Our target is the small ribosomal subunit protein bS6 from Clostridia, with this sequence: MNKYESVIIVNPNIDEAGLKALEEKFTGLINENGKVESVENMGKKRLAYEIKKFKEGTYMLFNFEANPDSIKELERVYRITDDVIKFIVVRKED

Our starting design is a minibinder of 63 residues: MSRKEKLATAKLFARFVYAEITGADRMDVEDMTIKDMQDILDEYPAPGGDIYQELKELVKELQ

The two are predicted to dock like this:
């Protein structure tokens, strides 16, 4: 297993229940083939430029271990999740 | 915040700035130096972004 960081930028208009549901969805997905080490709500932040007409977004940081083969599925689910306006996955291995 | 914690946070924020501007979805981590992070700030100015401003302050503190 490798160590990863992933950040998602979430629709800033989503309520707390919706944000928690997304957290649980992605934590559950990661735990199917890895282990979530931490999740941090980094709060609402102004974006450098508009993404899908949003000027701000809510940032969530996931630190986890996962089988590298599972990363494509995580990225695919991010892409089809409407409230995820942008994401990045970073491998932390040195 | 310790210097080690500042450095880790700055590297994370530098990756956000890069991804936010370039549209990257995935990065393999290469170790970043303080110079690398300053180069990102210089090449990809984004003064309206909160992460950009926080990175700028962290890099200044680390120099």

The site is one face of the target's beta sheet, where Val7, Ile9, Tyr59, Leu61, Ile88 and Val90 form a largely hydrophobic surface. On one side lie the target's Lys45, Arg46 and a loop carrying Ala48 and Tyr49; on the other are an edge strand running to Arg91 and a helix bearing Glu75 and Arg79. The binder lays its first helix across the sheet, pairs a short strand with that edge, and brings its third helix up to Lys45.

All the structures and binding outcomes here are computational estimates, and none has been measured. Each round mutates the best binder so far, which we'll call the baseline, and is compared with it.

We begin with aspartate 25 to glutamate. This loop aspartate forms a salt bridge with the target's Arg79, rests on Phe87 and shares a backbone hydrogen bond with Val89. The mutation is predicted to be helpful, and it becomes the baseline. Glutamate keeps those interactions, and the binder's Arg26 now reaches target Ile71. Perhaps the extra methylene lets the salt bridge form with less strain.

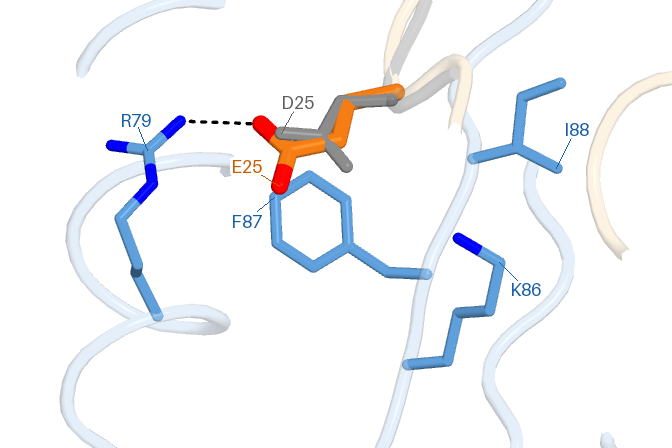
Aspartate 25 to glutamate, with the old side chain gray, the new one orange, and target Arg79, Lys86, Phe87 and Ile88 blue. Throughout, dashed lines are the polar contacts of just the one model drawn; the description keeps to bonds found in a majority of the models.

Next come glutamate 25 to tryptophan and aspartate 28 to glutamine. These acids pair with the target's Arg79 and Arg91, respectively. The variant ranks worse, so the baseline stands. It cannot be placed reliably on the target, which leaves no contacts to read. Neutralizing both arginine partners is a plausible cause.

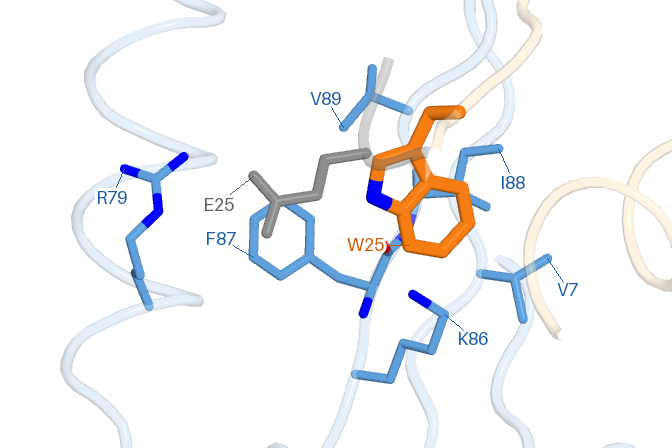
Glutamate 25 to tryptophan, overlaid on the baseline pose near target Arg79, Phe87 and Val89.

In the first helix, we try alanine 19 to threonine. The alanine's methyl group sits against target Ile88. The calculation disfavors the change. Threonine trades that contact for a backbone hydrogen bond to target Lys86, and the binder's Glu25 loses its backbone bond to Val89. A branched side chain may be too bulky here, nudging the binder aside.

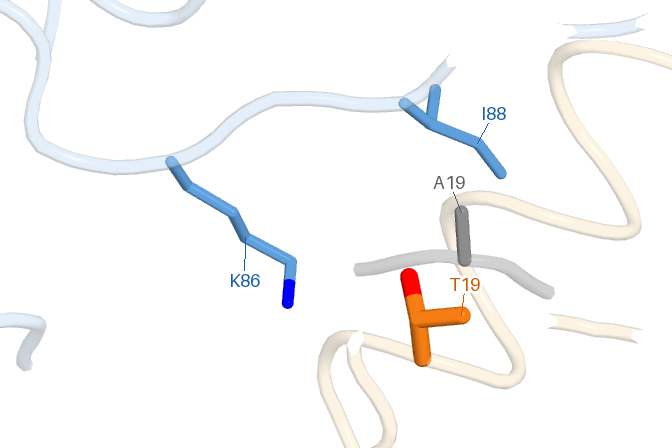
Alanine 19 to threonine, beside target Lys86 and Ile88.

One helical turn back is arginine 15 to alanine. The arginine makes a salt bridge with target Glu5 and leans on Val90. This ranks better, and we carry it forward. Alanine only grazes the target's Ile88 and Val90, but the binder's Leu12 gains contact with Val7, and its Lys11 and Glu30 form salt bridges with target Glu93 and Arg91. Although the binder's Met27 and Val29 lose some packing, removing a long side chain may let the helix settle more comfortably.

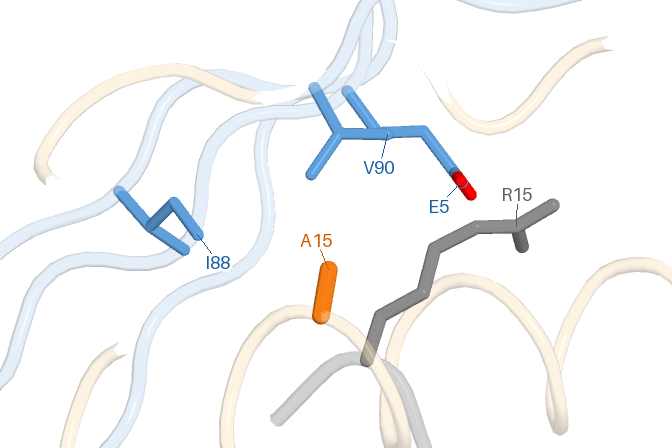
Arginine 15 to alanine, with target Glu5, Ile88 and Val90.

Now take arginine 26 to serine, in the binder's strand. This arginine lies against target Ile71 and Val89 and pairs with Glu75. The mutation is predicted to be harmful. Serine retains only the Val89 contact, and the binder's Glu25 ends up near the like charge of Glu75. So the arginine probably supplies packing while also offsetting neighboring acids.

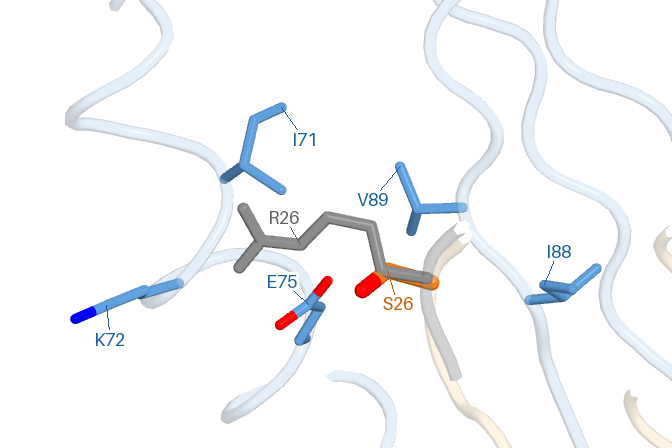
Arginine 26 to serine, among target Ile71, Glu75 and Val89.

This round combines valine 29 to glutamine with glycine 49 to isoleucine, both in loops. The valine touches target Val90 and bonds to the backbone of Arg91; the glycine just skims Arg46, Leu47 and Ala48. Together they rank far worse, and no dependable arrangement of the complex emerges. A polar group on a hydrophobic contact could be responsible, as could crowding where the glycine was.

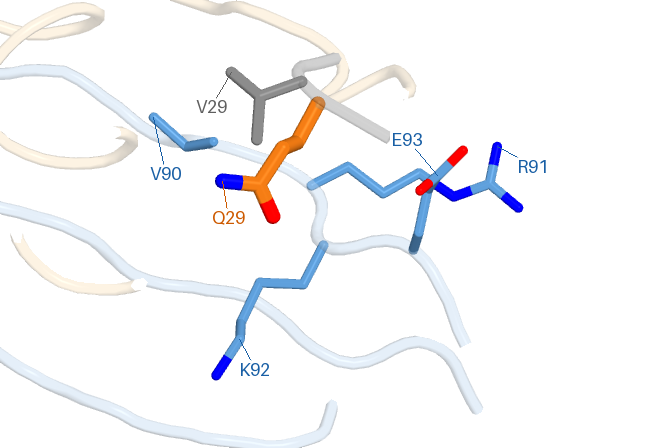
Valine 29 to glutamine, alongside target Val90, Arg91, Lys92 and Glu93.

Back in the first helix, we have phenylalanine 16 to methionine and isoleucine 21 to alanine. The aromatic ring covers the target's Val7, Ile9 and Tyr59, while the isoleucine hardly reaches Tyr49. The calculation strongly favors the pair, and both join the baseline. Methionine stays on Val7 and Tyr59, and alanine tucks against Tyr49. Notice the binder's Glu20, which now contacts target Ile9 and Lys86 and hydrogen bonds to Tyr59. Reduced bulk may have made room for it, though we cannot credit either mutation alone.

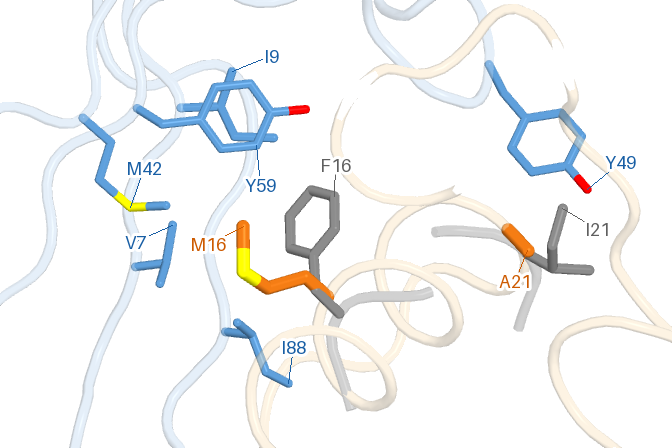
Phenylalanine 16 to methionine and isoleucine 21 to alanine, with target Val7, Ile9, Tyr49 and Tyr59.

Then we try glutamate 20 to methionine with glutamate 25 to tryptophan. The first acid hydrogen bonds to target Tyr59 and the backbone of Ala48, and the second pairs with Arg79. This combination is predicted to be very harmful. The binder's placement becomes uncertain, plausibly because neither hydrophobic replacement can reproduce a carboxylate's polar interactions.

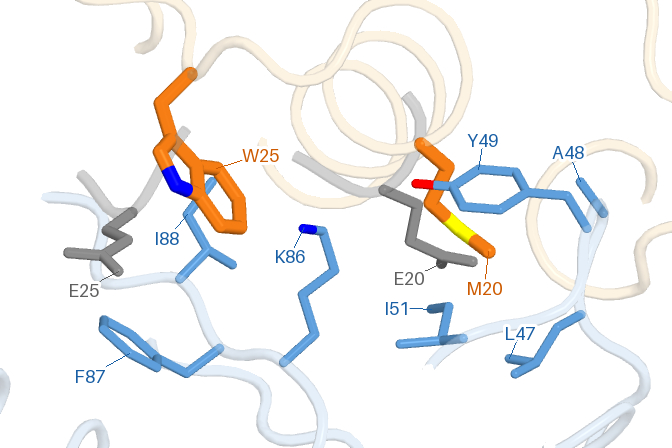
Glutamate 20 to methionine and glutamate 25 to tryptophan, near target Ala48, Tyr49, Lys86 and Phe87.

What about methionine 16 to leucine? The methionine rests on target Val7 and Tyr59. Leucine ranks better and takes its place in the baseline. It holds both contacts and adds target Ile88. Its compact, forked shape likely suits this hydrophobic patch, and it has less flexibility to give up on burial.

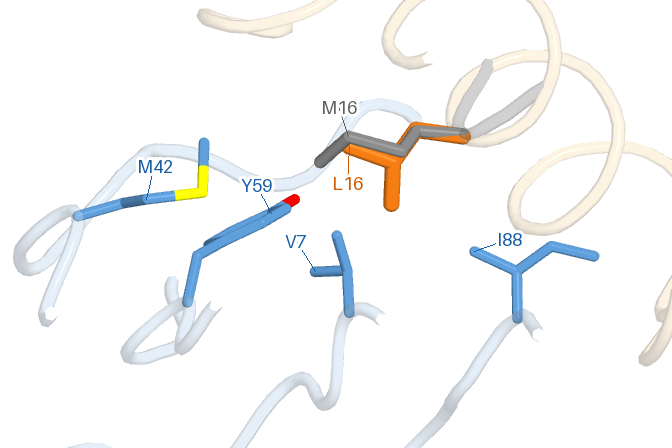
Methionine 16 to leucine, facing target Val7, Met42, Tyr59 and Ile88.

Next is glutamate 20 to arginine. The glutamate fits among the target's Ile9, Ala48, Tyr59 and Lys86, hydrogen bonding to the tyrosine and the alanine's backbone. The change is strongly disfavored by the calculation. Arginine lies instead against target Leu47 and Ile51 and bonds to the Tyr49 backbone, while the binder's Ala21, Tyr44 and Ala46 lose contacts with that target loop. This spot seems to need a hydrogen bond acceptor, and arginine offers donors and a positive charge near a lysine.

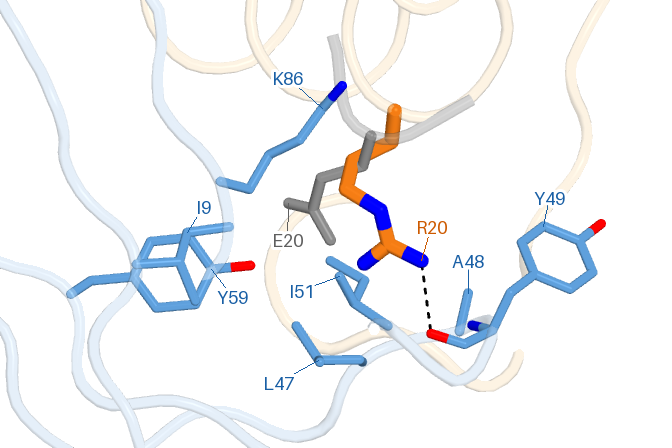
Glutamate 20 to arginine, among target Leu47, Ala48, Tyr49, Ile51, Tyr59 and Lys86.

We turn to glutamate 25 to serine, at the residue that engages target Arg79, Phe87 and Val89. Serine ranks worse. It preserves the Phe87 contact and the Val89 backbone bond, but the salt bridge to Arg79 becomes an ordinary hydrogen bond. With little else changing, this suggests that the charge itself matters.

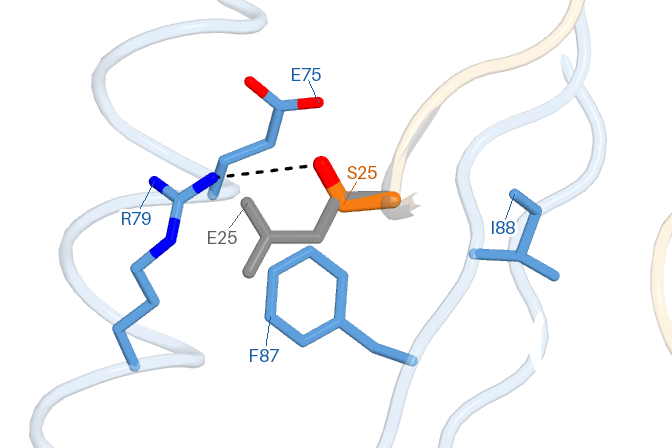
Glutamate 25 to serine, with target Glu75, Arg79, Phe87 and Ile88.

Consider leucine 16 to proline together with tyrosine 44 to lysine. The leucine contacts target Val7, Tyr59 and Ile88, and the binder's loop tyrosine makes a backbone hydrogen bond to target Tyr49. The result ranks far worse. Lysine keeps that bond and even rests against Tyr49, but proline reaches only Val7, and the binder's Leu12 comes away from Glu5 and Val7. Proline lacks the amide hydrogen a helix relies on, making it the likelier culprit, though this round does not isolate it.

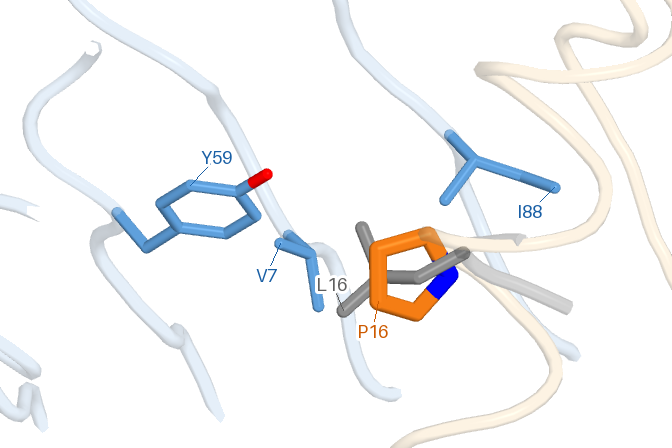
Leucine 16 to proline, facing target Val7, Tyr59 and Ile88.

Along the sheet's edge, we make methionine 27 to isoleucine and valine 29 to methionine. The old methionine pairs its backbone with target Val89 and Arg91, and the valine sits on Val90. These mutations are predicted to be harmful together. Yet those interactions survive, and the binder's new Met29 adds a backbone bond to Arg91. Its Ala19 does slip off target Ile88, but the contacts offer no clear explanation.

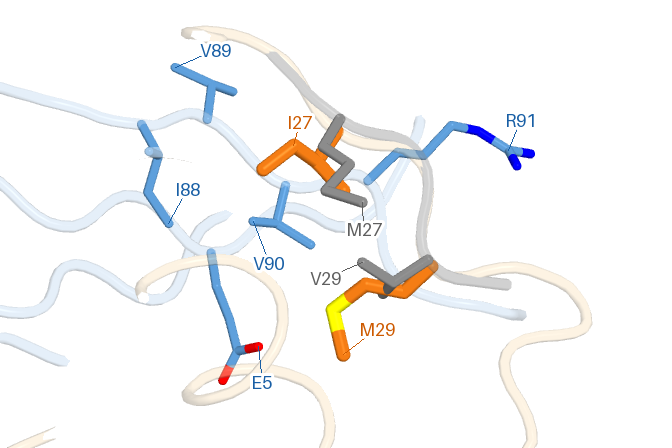
Methionine 27 to isoleucine and valine 29 to methionine, along target Val89, Val90 and Arg91.

Another round pairs leucine 16 to alanine with proline 45 to phenylalanine. The leucine spans target Val7, Tyr59 and Ile88, while the loop proline's backbone bonds to Tyr49. The calculation disfavors this variant. Alanine scarcely reaches Ile88, and phenylalanine merely brushes Tyr49, although the binder's Tyr44 now lies against that ring. An underfilled hydrophobic patch is a reasonable explanation, and the lost hydrogen bond may contribute.

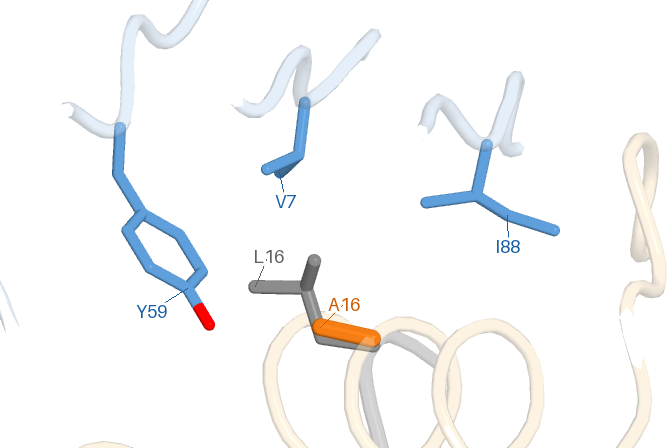
Leucine 16 to alanine, opposite target Val7, Tyr59 and Ile88.

In the third helix, we change aspartate 50 to tyrosine. The aspartate nestles against target Lys45 and Arg46, bonding to the Arg46 backbone through both its side chain and its own backbone. Tyrosine ranks worse. It keeps only the Lys45 contact and the bond between backbones, and the binder's Ile51 and Glu54 both lose hold of Lys45. A small acid presumably suits this basic stretch better than a large neutral ring.

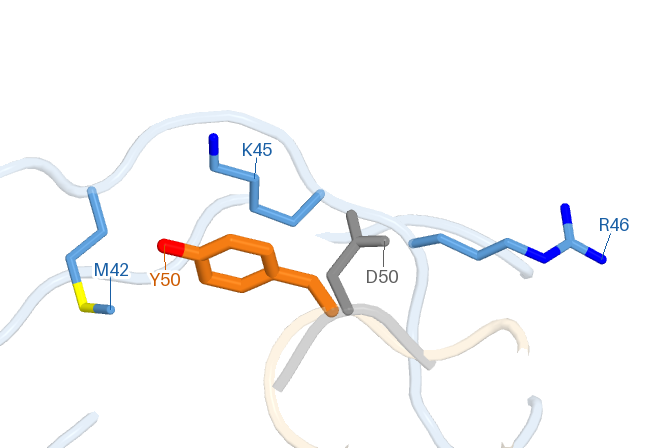
Aspartate 50 to tyrosine, beside target Met42, Lys45 and Arg46.

Now for glutamate 30 to serine and glycine 49 to serine, both in binder loops. The glutamate forms a salt bridge with target Arg91 and touches Glu93; the glycine has only glancing contact with Arg46 through Ala48. The pair is predicted to be helpful, giving us a new baseline. The binder's Ser30 stays against Glu93 and its Ser49 settles on Ala48, even as the salt bridge and the backbone bonds from its Tyr44 and Pro45 to target Tyr49 disappear. Less repulsion from Glu93 or a closer fit at Ala48 could explain it; we cannot separate them.

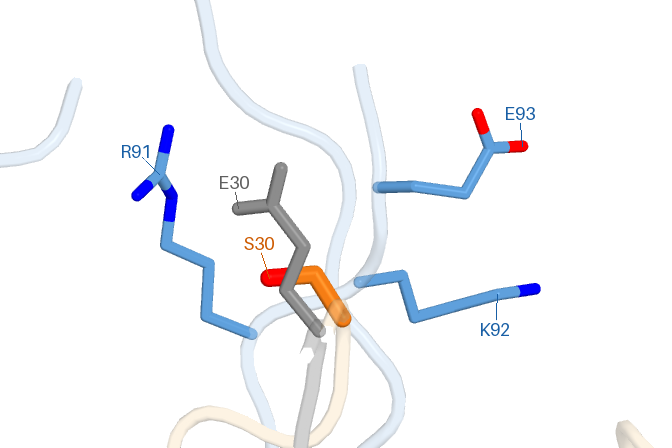
Glutamate 30 to serine, near target Arg91, Lys92 and Glu93.

We return to the first helix for alanine 15 to threonine. The alanine lightly touches target Ile88 and Val90. Threonine is disfavored by the calculation. It makes fuller contact with Val90, but the binder's Leu16 loses Ile88. As with the original arginine, a larger side chain here may keep the helix from seating well.

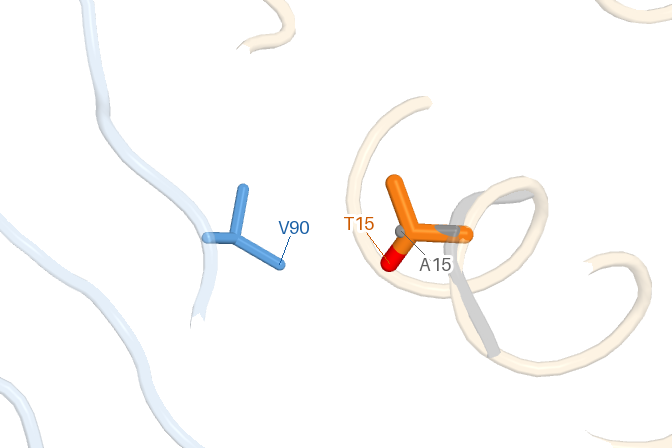
Alanine 15 to threonine, next to target Val90.

Then come glutamate 25 to leucine and methionine 27 to phenylalanine. The glutamate pairs with target Arg79 and lies on Phe87, and both residues bond to the edge strand's backbone. This variant ranks worse, leaving the baseline in place. The backbone bonds and the Phe87 contact remain, but the salt bridge is gone. The binder's Leu16 also leaves target Tyr59, and its Glu20 exchanges Ile9 and the Tyr59 hydrogen bond for contact with Tyr49. Blaming the lost charge would fit the other results at position 25, though the phenylalanine may share responsibility.

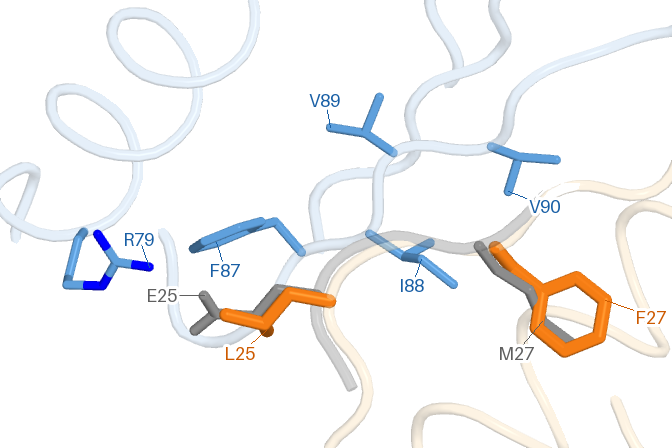
Glutamate 25 to leucine and methionine 27 to phenylalanine, with target Arg79, Phe87, Val89 and Val90.

That leaves the variant that introduced the two serines as our best overall: MSRKEKLATAKLFAALVYAEATGAERMDVSDMTIKDMQDILDEYPAPGSDIYQELKELVKELQ

It differs from the start by carrying Ala15, Leu16, Ala21, Glu25, Ser30 and Ser49. It ranks far better than the starting design, and its interface is predicted with confidence.

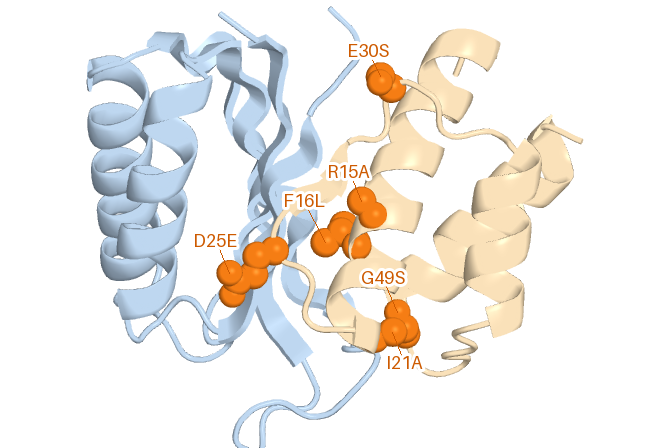
The whole final complex, with the target pale blue, the binder pale orange, and side chains that differ from the start as orange spheres.

So what does this target want? Over the sheet, the predictions favor a helix with a medium-sized hydrophobic residue at binder position 16, leucine being the best tried, to cover target Val7, Tyr59 and Ile88. They favor small neighbors: alanine at 15 and 19, and possibly at 21. Serines at binder positions 30 and 49 are favored too, though only tested together.

Around that core, the predictions favor matched polar partners: the binder's Glu20 for target Tyr59 and the Ala48 backbone, its Glu25 for Arg79, its Arg26 for Glu75, and its Asp50 for Lys45 and Arg46. Backbone pairing with the target's Val89 and Arg91 runs along the edge, best modelled with the binder's Met27 and Val29 retained. What the predictions advise against is emptying position 16 or putting proline there, crowding its neighbors, stripping those charges, and especially reversing the charge at position 20.